A surface that mixes exposed hydrophobic side chains with charged ones poses a chemical problem: a binder must cover the greasy parts while compensating any polar groups it strips of water. This site on ubiquitin-related modifier 1 homolog, from Obtectomera, was such a surface.

Target sequence: MAGPLNLHLHFGGGAELLFDKIKKREIELPALKKYLPDSSNDKWTIRELLLWIKDNLLREREELFLQGDSVRPGILVLINDADWELYGELEYELQNNDTIMFISTLHGG

Starting minibinder, 92 residues: LHLNLGLEPKKMMTVLAQLALRIMRRHLKAVGARDPARHFEEAKRIIDGRLAEFKRRYESLDDGGREALAEEFREYLDDFLREFFRRFGAAQ

Backbone model:
């Protein structure tokens, strides 16, 4: 079992407005997932990260960032500078020190 | 509509590259291109290499030069996409 998971979250394209205008955050996810017993094979996915972000960081109505169990359709998600579509999107298993970027590409952009 | 992404020019180049690649990947699927994964990987290799070149130039520039460099890369991607759509237009 590795210790807590450290992540770099970046917000841009207006998405930062949903998070107190903060463009870059360093976060620590507990080794034990919320309500799960400790396990050497328990891994955080982007799906679970989105729930954590909703509960801990989001300062606006959730429908401005989320749709269903994913991000709203105008939001680009990059995992370590690469489009999450190449790595399984919601099912990507987070690695320590990953950089996850959320870029709103709303109307006009 | 401008670059309201709030990103420094280096990150902007990365984001633009990923958007271009997403557009190309989705286009190849939408038009039913033969061997779409191969064409996508070729485009990705080329763009990734060019992005790396631009990022190396970026570090030695001042803020004005960095903004100009990001704009040069945007134009490169626009040209790349234009040629890409010419090559992989509607099913032939």
């Amino acid at each position: 079992m590795a210790g807590p998971l450290n992540l770099h979250l970046h917000f841009g394209g207006g998405a930062e407005l949903l998070f107190d205008k903060i463009k870059k955050r360093e976060i620590e996810l507990p080794a034990l997932k919320k309500y799960l017993p400790d396990s050497s094979n328990d891994k955080w996915t982007i799906r679970e990260l989105l729930l954590w972000i909703k509960d801990n960081l989001l300062r606006e109505r959730e429908e401005l960032f989320l749709q269903g169990d994913s991000v709203r359709p105008g939001i680009l998600v990059l995992i370590n500078d690469a489009d999450w579509e190449l790595y399984g999107e919601l099912e990507y298993e987070l690695q320590n020190n990953d950089t996850i970027m959320f870029i709103s590409t709303l109307h006009g952009g | 509509l401008h670059l309201n992404l709030g990103l420094e020019p280096k990150k902007m180049m990365t984001v633009l590259a990923q958007l271009a690649l997403r557009i190309m990947r989705r286009h190849l699927k939408a038009v039913g291109a033969r061997d779409p994964a191969r064409h996508f990987e070729e485009a990705k290799r080329i763009i990734d290499g060019r992005l790396a070149e631009f990022k190396r130039r970026y570090e030695s520039l001042d803020d004005g030069g960095r903004e100009a460099l990001a704009e040069e890369f945007r134009e490169y991607l626009d040209d790349f996409l234009r040629e890409f759509f010419r090559r992989f237009g509607a099913a032939q």

All structures and binding effects described here were predicted by computation, and none was measured at the bench. Each design was built from the best one so far, the working design, and compared with it.

The first design carried T14I, in the binder's first helix, where Thr14 rested against target Asp81. The variant's predicted affinity for the target increased, and it became the working design. Ile14 touched the same residue, so its larger nonpolar side chain probably just fitted the spot better.

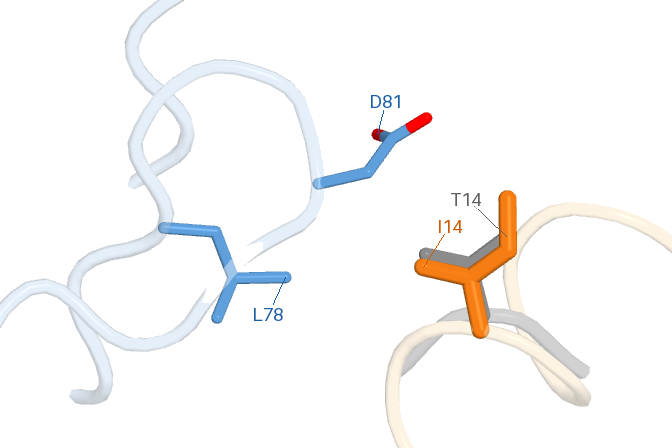
T14I near target Leu78 and Asp81, with the old side chain gray, the new one orange and target residues blue. Each close-up shows one of several predicted models, with close polar atoms joined by dashes; the description keeps to bonds found in a majority of the models.

V15P changed the next helical residue, which only grazed target Leu76, Leu78, Met101 and Ile103. This binder was expected to bind far less avidly than the working design. No reliable pose emerged. Proline lacks a backbone amide hydrogen and likely disrupted the helix.

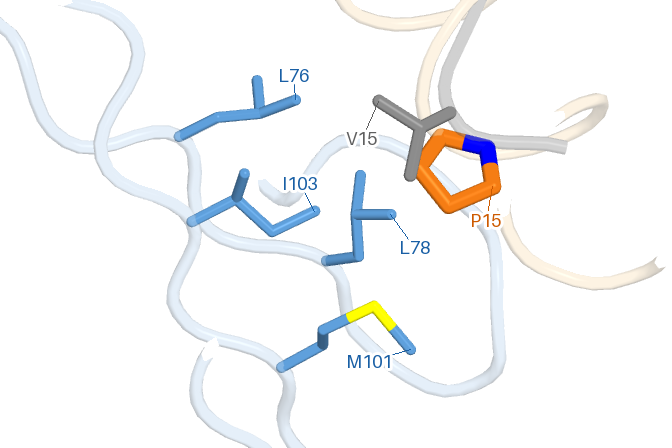
V15P with target Leu76, Leu78, Met101 and Ile103.

L19K replaced a first-helix leucine that lay against target Leu76. Upon this change, the complex was predicted to form far less readily. The binder could not be placed with confidence, plausibly because a charge was costly to bury at this hydrophobic contact.

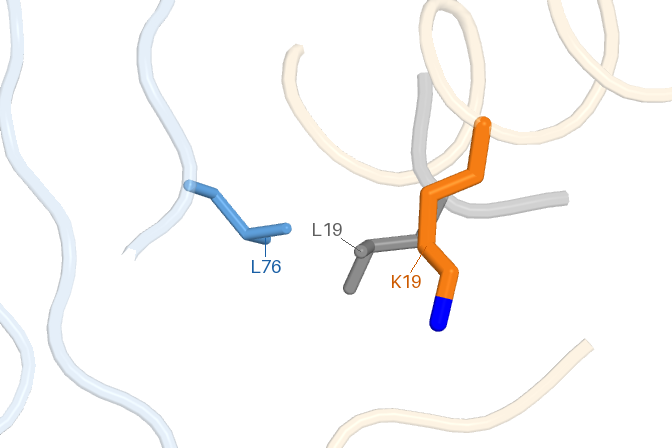
L19K beside target Leu76.

I14H put an imidazole where binder Ile14 met target Asp81. Modeling suggested that the binder lost much of its affinity. His14 still touched Asp81 and hydrogen-bonded to its backbone, but binder Gln18 lost its packing against target Asp81 and Ala82 and its bond to the Asp83 backbone. The new bond apparently came at a neighbor's expense.

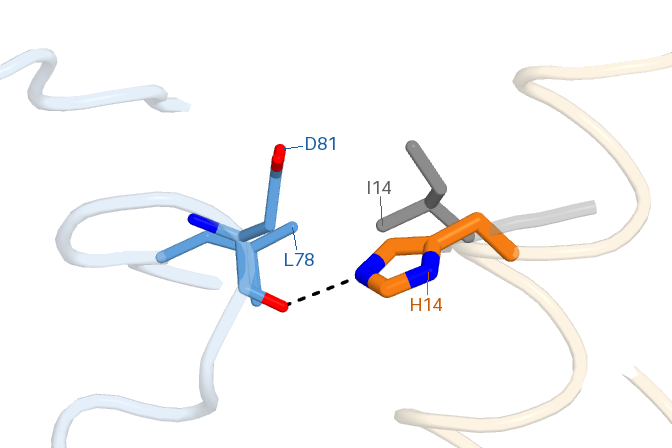
I14H with target Leu78 and Asp81.

I14M gave the same position, against target Asp81, a longer, unbranched side chain. In the model, the variant seemed to bind less strongly than the working design. Met14 reached target Leu78 and Met101 as well as Asp81, while the backbone hydrogen bond between binder Leu5 and target Gly13 disappeared. That loss, or methionine's flexibility, may have outweighed the wider contact.

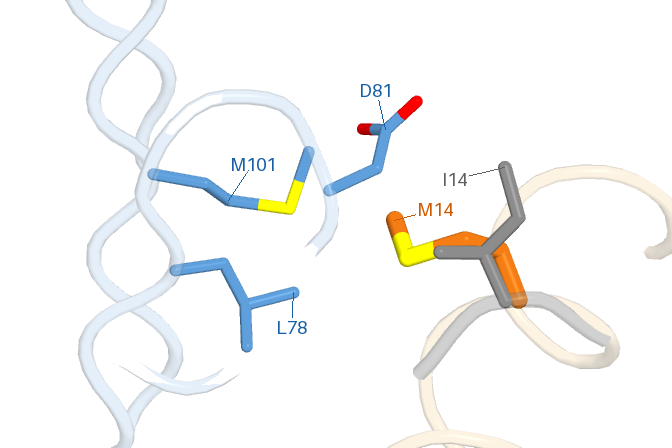
I14M with target Leu78, Asp81 and Met101.

R26H/I47V altered both first-helix Arg26, which formed a salt bridge with target Glu85, and second-helix Ile47, which had no lasting target contact. The variant's computed affinity increased, and both changes joined T14I in the working design. His26 hydrogen-bonded to Glu85, while Val47 remained uninvolved. With binder Arg22 and Arg25 already pairing with Glu85, another positive charge may have been dispensable, but neither change was tested alone.

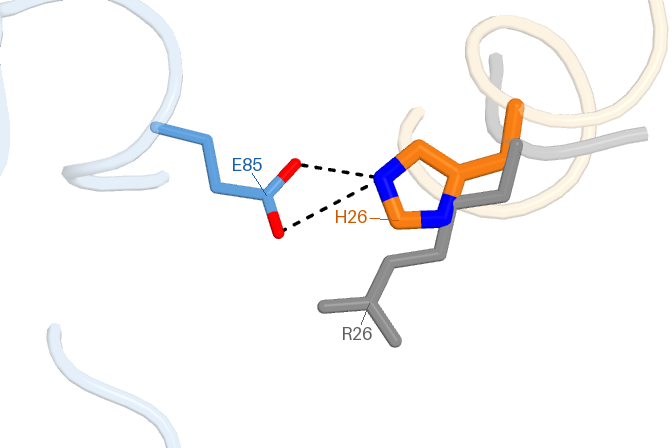
R26H beside target Glu85.

Q18M removed a first-helix amide that nestled against target Leu78, Asp81 and Ala82 and hydrogen-bonded to the backbone of Asp81 and Asp83. The resulting binder was expected to bind much less avidly than the working design. It had no dependable pose, suggesting that a side chain of similar size could not substitute for those hydrogen bonds.

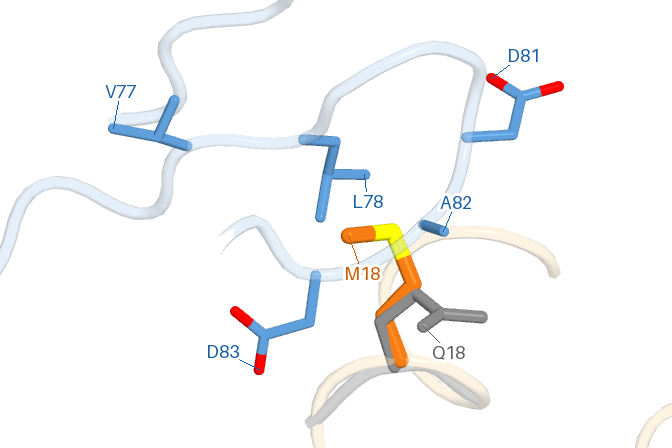
Q18M laid onto the earlier design's pose, with target Val77, Leu78, Asp81, Ala82 and Asp83.

R25E reversed the charge of a first-helix arginine that paired with target Glu85 and leaned on Leu86. The complex was predicted to form far less readily. Its arrangement was left uncertain, probably because attraction to Glu85 had turned into repulsion.

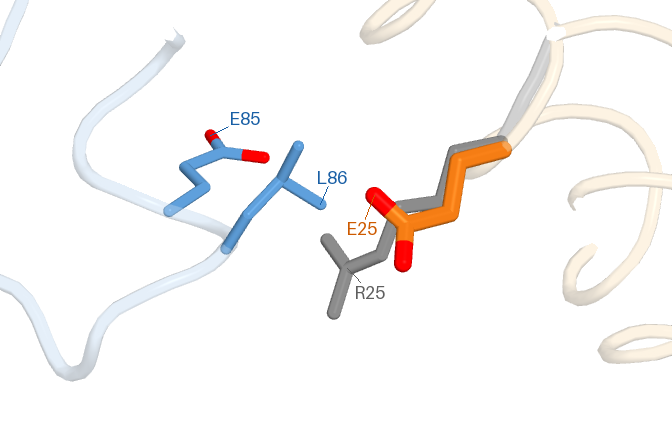
R25E laid onto the earlier design's pose, with target Glu85 and Leu86.

R22K kept the charge of first-helix Arg22, which formed salt bridges with target Asp83 and Glu85 and lay along the latter. Modeling suggested that the binder lost affinity. Lys22 preserved those contacts and also touched target Leu76, so the contacts alone did not explain the result. Arginine's broad guanidinium group may have offered better hydrogen-bond geometry.

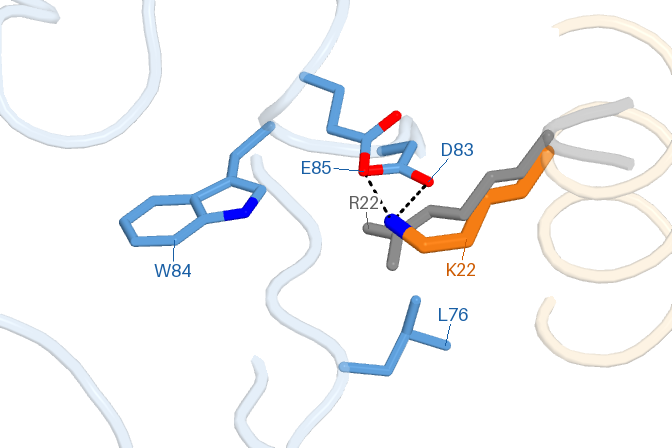
R22K with target Leu76, Asp83, Trp84 and Glu85.

L3N changed a residue in the binder's N-terminal loop that made no persistent contact with the target. By prediction, the variant seemed to bind about as strongly as the working design, and it was not carried forward. Asn3 likewise found no steady partner, and binder Leu5 stopped packing against target Gly13 at no evident cost.

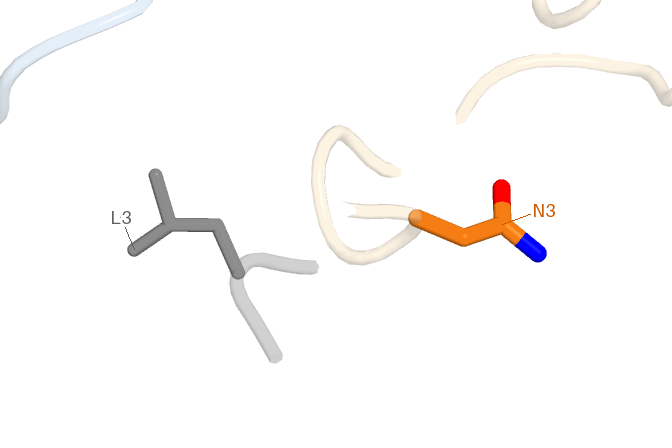
L3N, with the old binder laid onto the new pose and no target residue close enough to draw.

F40M replaced the second-helix ring that sat against target Leu86. The variant's predicted affinity decreased. Met40 held no steady contact, suggesting that the bulk and rigidity of phenylalanine had helped it engage that leucine.

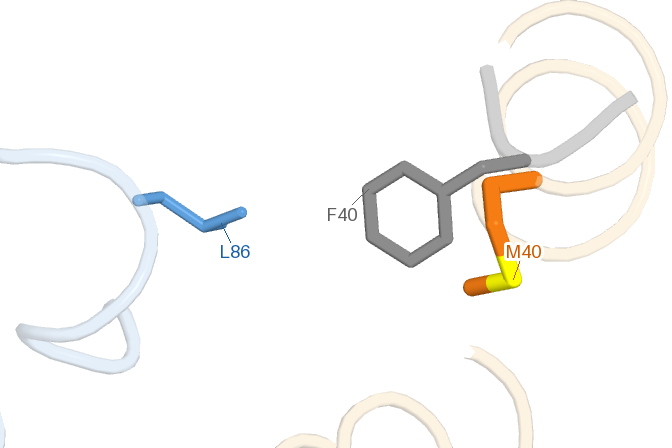
F40M near target Leu86.

L7I moved the branch point of a binder loop residue that touched target Ile103. This binder was expected to bind less avidly than the working design. Ile7 merely brushed target Gly12 and Gly13, and binder Gln18 lost its bond to the target's Asp81 backbone. Shape appeared to matter here, since both side chains were hydrophobic.

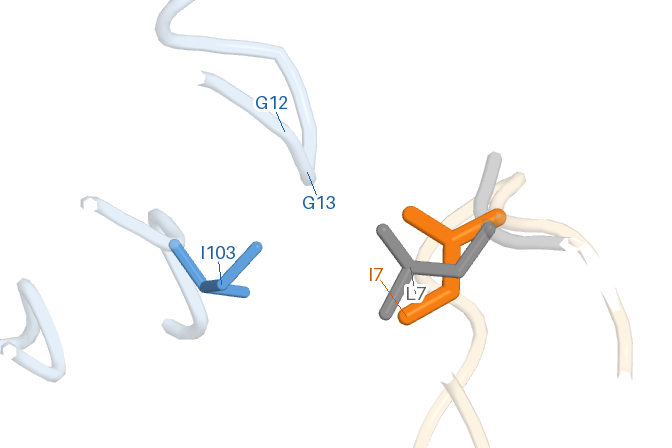
L7I with target Gly12, Gly13 and Ile103.

Q18R placed a long cation where binder Gln18 contacted target Leu78, Asp81 and Ala82 and bonded to the Asp81 and Asp83 backbone. Upon this change, the complex was computed to form much less readily. No trustworthy pose resulted. Despite the nearby acids, arginine probably had the wrong length and shape to reproduce the amide's bonds.

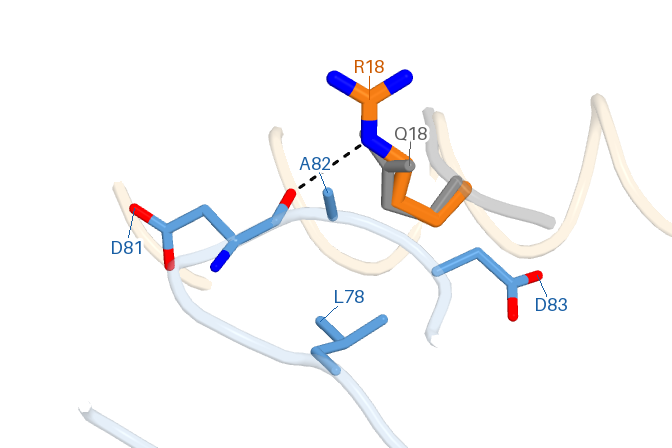
Q18R with target Leu78, Asp81, Ala82 and Asp83.

R22Y exchanged the binder arginine bridging target Asp83 and Glu85 for a neutral aromatic residue. Modeling suggested a large loss of affinity. The pose shifted, with Tyr22 bonding to the backbone of target Gly74 and touching Gly74, Leu76 and Thr105. The backbones of binder Asn4 and Gly6 gained bonds to target Lys23 and Lys24, respectively, and binder Val15 met target Leu78. However, binder Leu5, Leu7 and Lys11 lost their packing against target Gly13, Ile103 and Met101. The new contacts apparently could not repay the loss of that packing and the salt bridges.

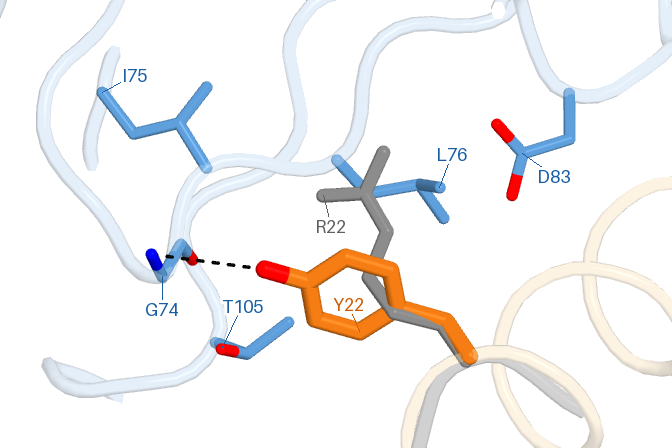
R22Y, with the old binder laid onto the new pose, near target Gly74, Ile75, Leu76, Asp83 and Thr105.

L5V shortened the binder loop residue that lay against target Gly13 and shared a backbone hydrogen bond with it. The modeled variant seemed to bind less strongly than the working design. Val5 kept no stable contact, although binder Leu3 now reached target Thr105. Branching close to the backbone may have altered the loop's conformation.

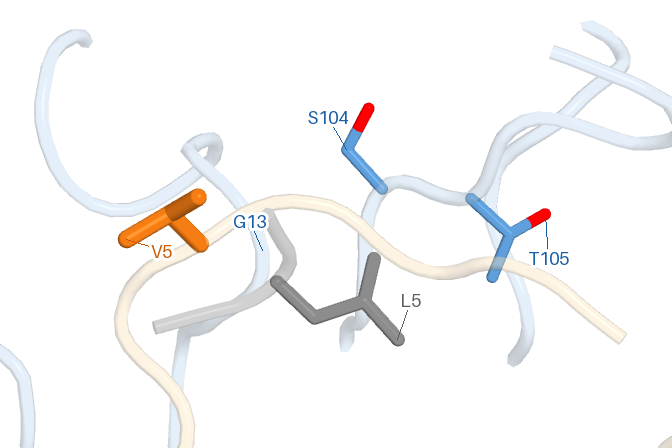
L5V with target Gly13, Ser104 and Thr105.

I14T restored threonine where binder Ile14 rested on target Asp81. The variant's predicted affinity decreased. Thr14 still touched Asp81, but binder Gln18 lost its bond to that residue's backbone. Of the residues tried here, isoleucine seemed best able to fill the space without unsettling other contacts.

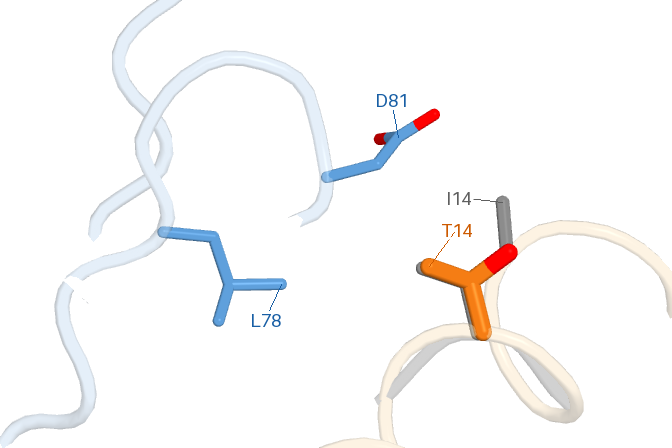
I14T with target Leu78 and Asp81.

Q18F substituted a phenyl ring for the binder amide that bonded to the target's Asp81 and Asp83 backbone beside Leu78 and Ala82. This binder was expected to bind far less avidly than the working design. As with methionine and arginine, no convincing pose was found, which pointed to a need for glutamine's particular fit and hydrogen bonding.

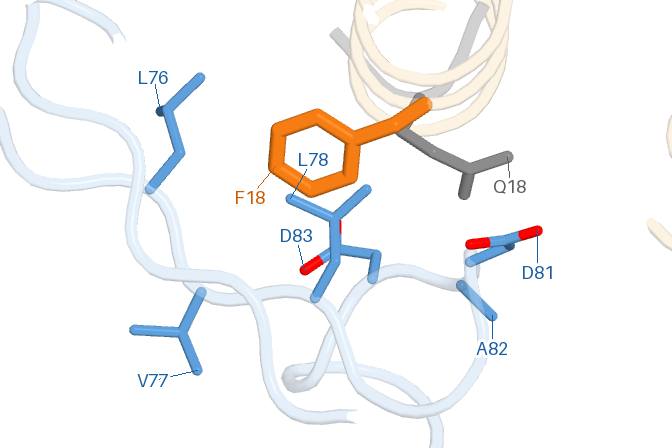
Q18F with target Leu76, Val77, Leu78, Asp81, Ala82 and Asp83.

K11E reversed the charge of a first-helix lysine that touched target Met101 and, in the starting complex, lay near target Lys24. Upon this change, the complex was predicted to form more readily, and the variant became the working design. Glu11 kept the Met101 contact and formed a salt bridge with Lys24, while binder Lys55 gained one with target Asp81. Replacing a like charge with a complementary one was the likely benefit.

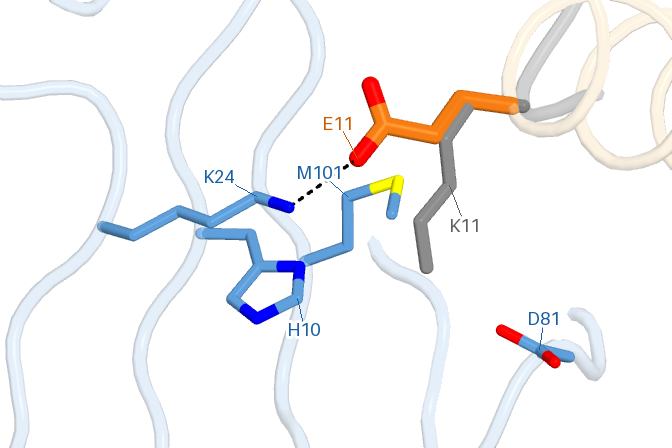
K11E with target His10, Lys24, Asp81 and Met101.

The best design overall was K11E/T14I/R26H/I47V. It was predicted to bind far better than the start, with a confidently modeled interface.

Final sequence: LHLNLGLEPKEMMIVLAQLALRIMRHHLKAVGARDPARHFEEAKRIVDGRLAEFKRRYESLDDGGREALAEEFREYLDDFLREFFRRFGAAQ

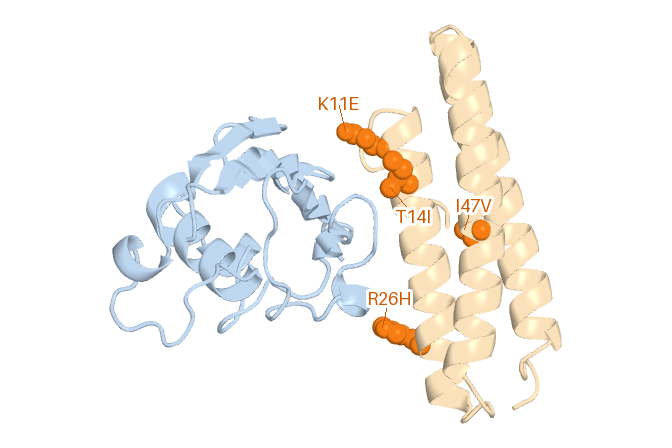
The final complex, with the target pale blue, the binder pale orange and side chains that differ from the start as orange spheres.

For this target, the predictions favored a binder helix with Gln18 bonding to the backbone of target Asp81 and Asp83, flanked by nonpolar Ile14 and Leu19. They favored charges matched locally: binder Arg22 and Arg25 at the acidic patch of target Asp83 and Glu85, and binder Glu11 opposite target Lys24. Binder His26 suited the contact with target Glu85, at least when introduced together with Val47. Around this helix, the preferred binder residues were Leu5 and Leu7 against target Gly12, Gly13 and Ile103, and aromatic Phe40 against target Leu86.

The predictions weighed most heavily against proline at binder position 15, histidine at 14, lysine at 19, tyrosine at 22, glutamate at 25 and every replacement tried for Gln18. Even conservative changes at positions 5, 7 and 22 were disfavored, and extra contacts were no advantage when established ones were lost along the way.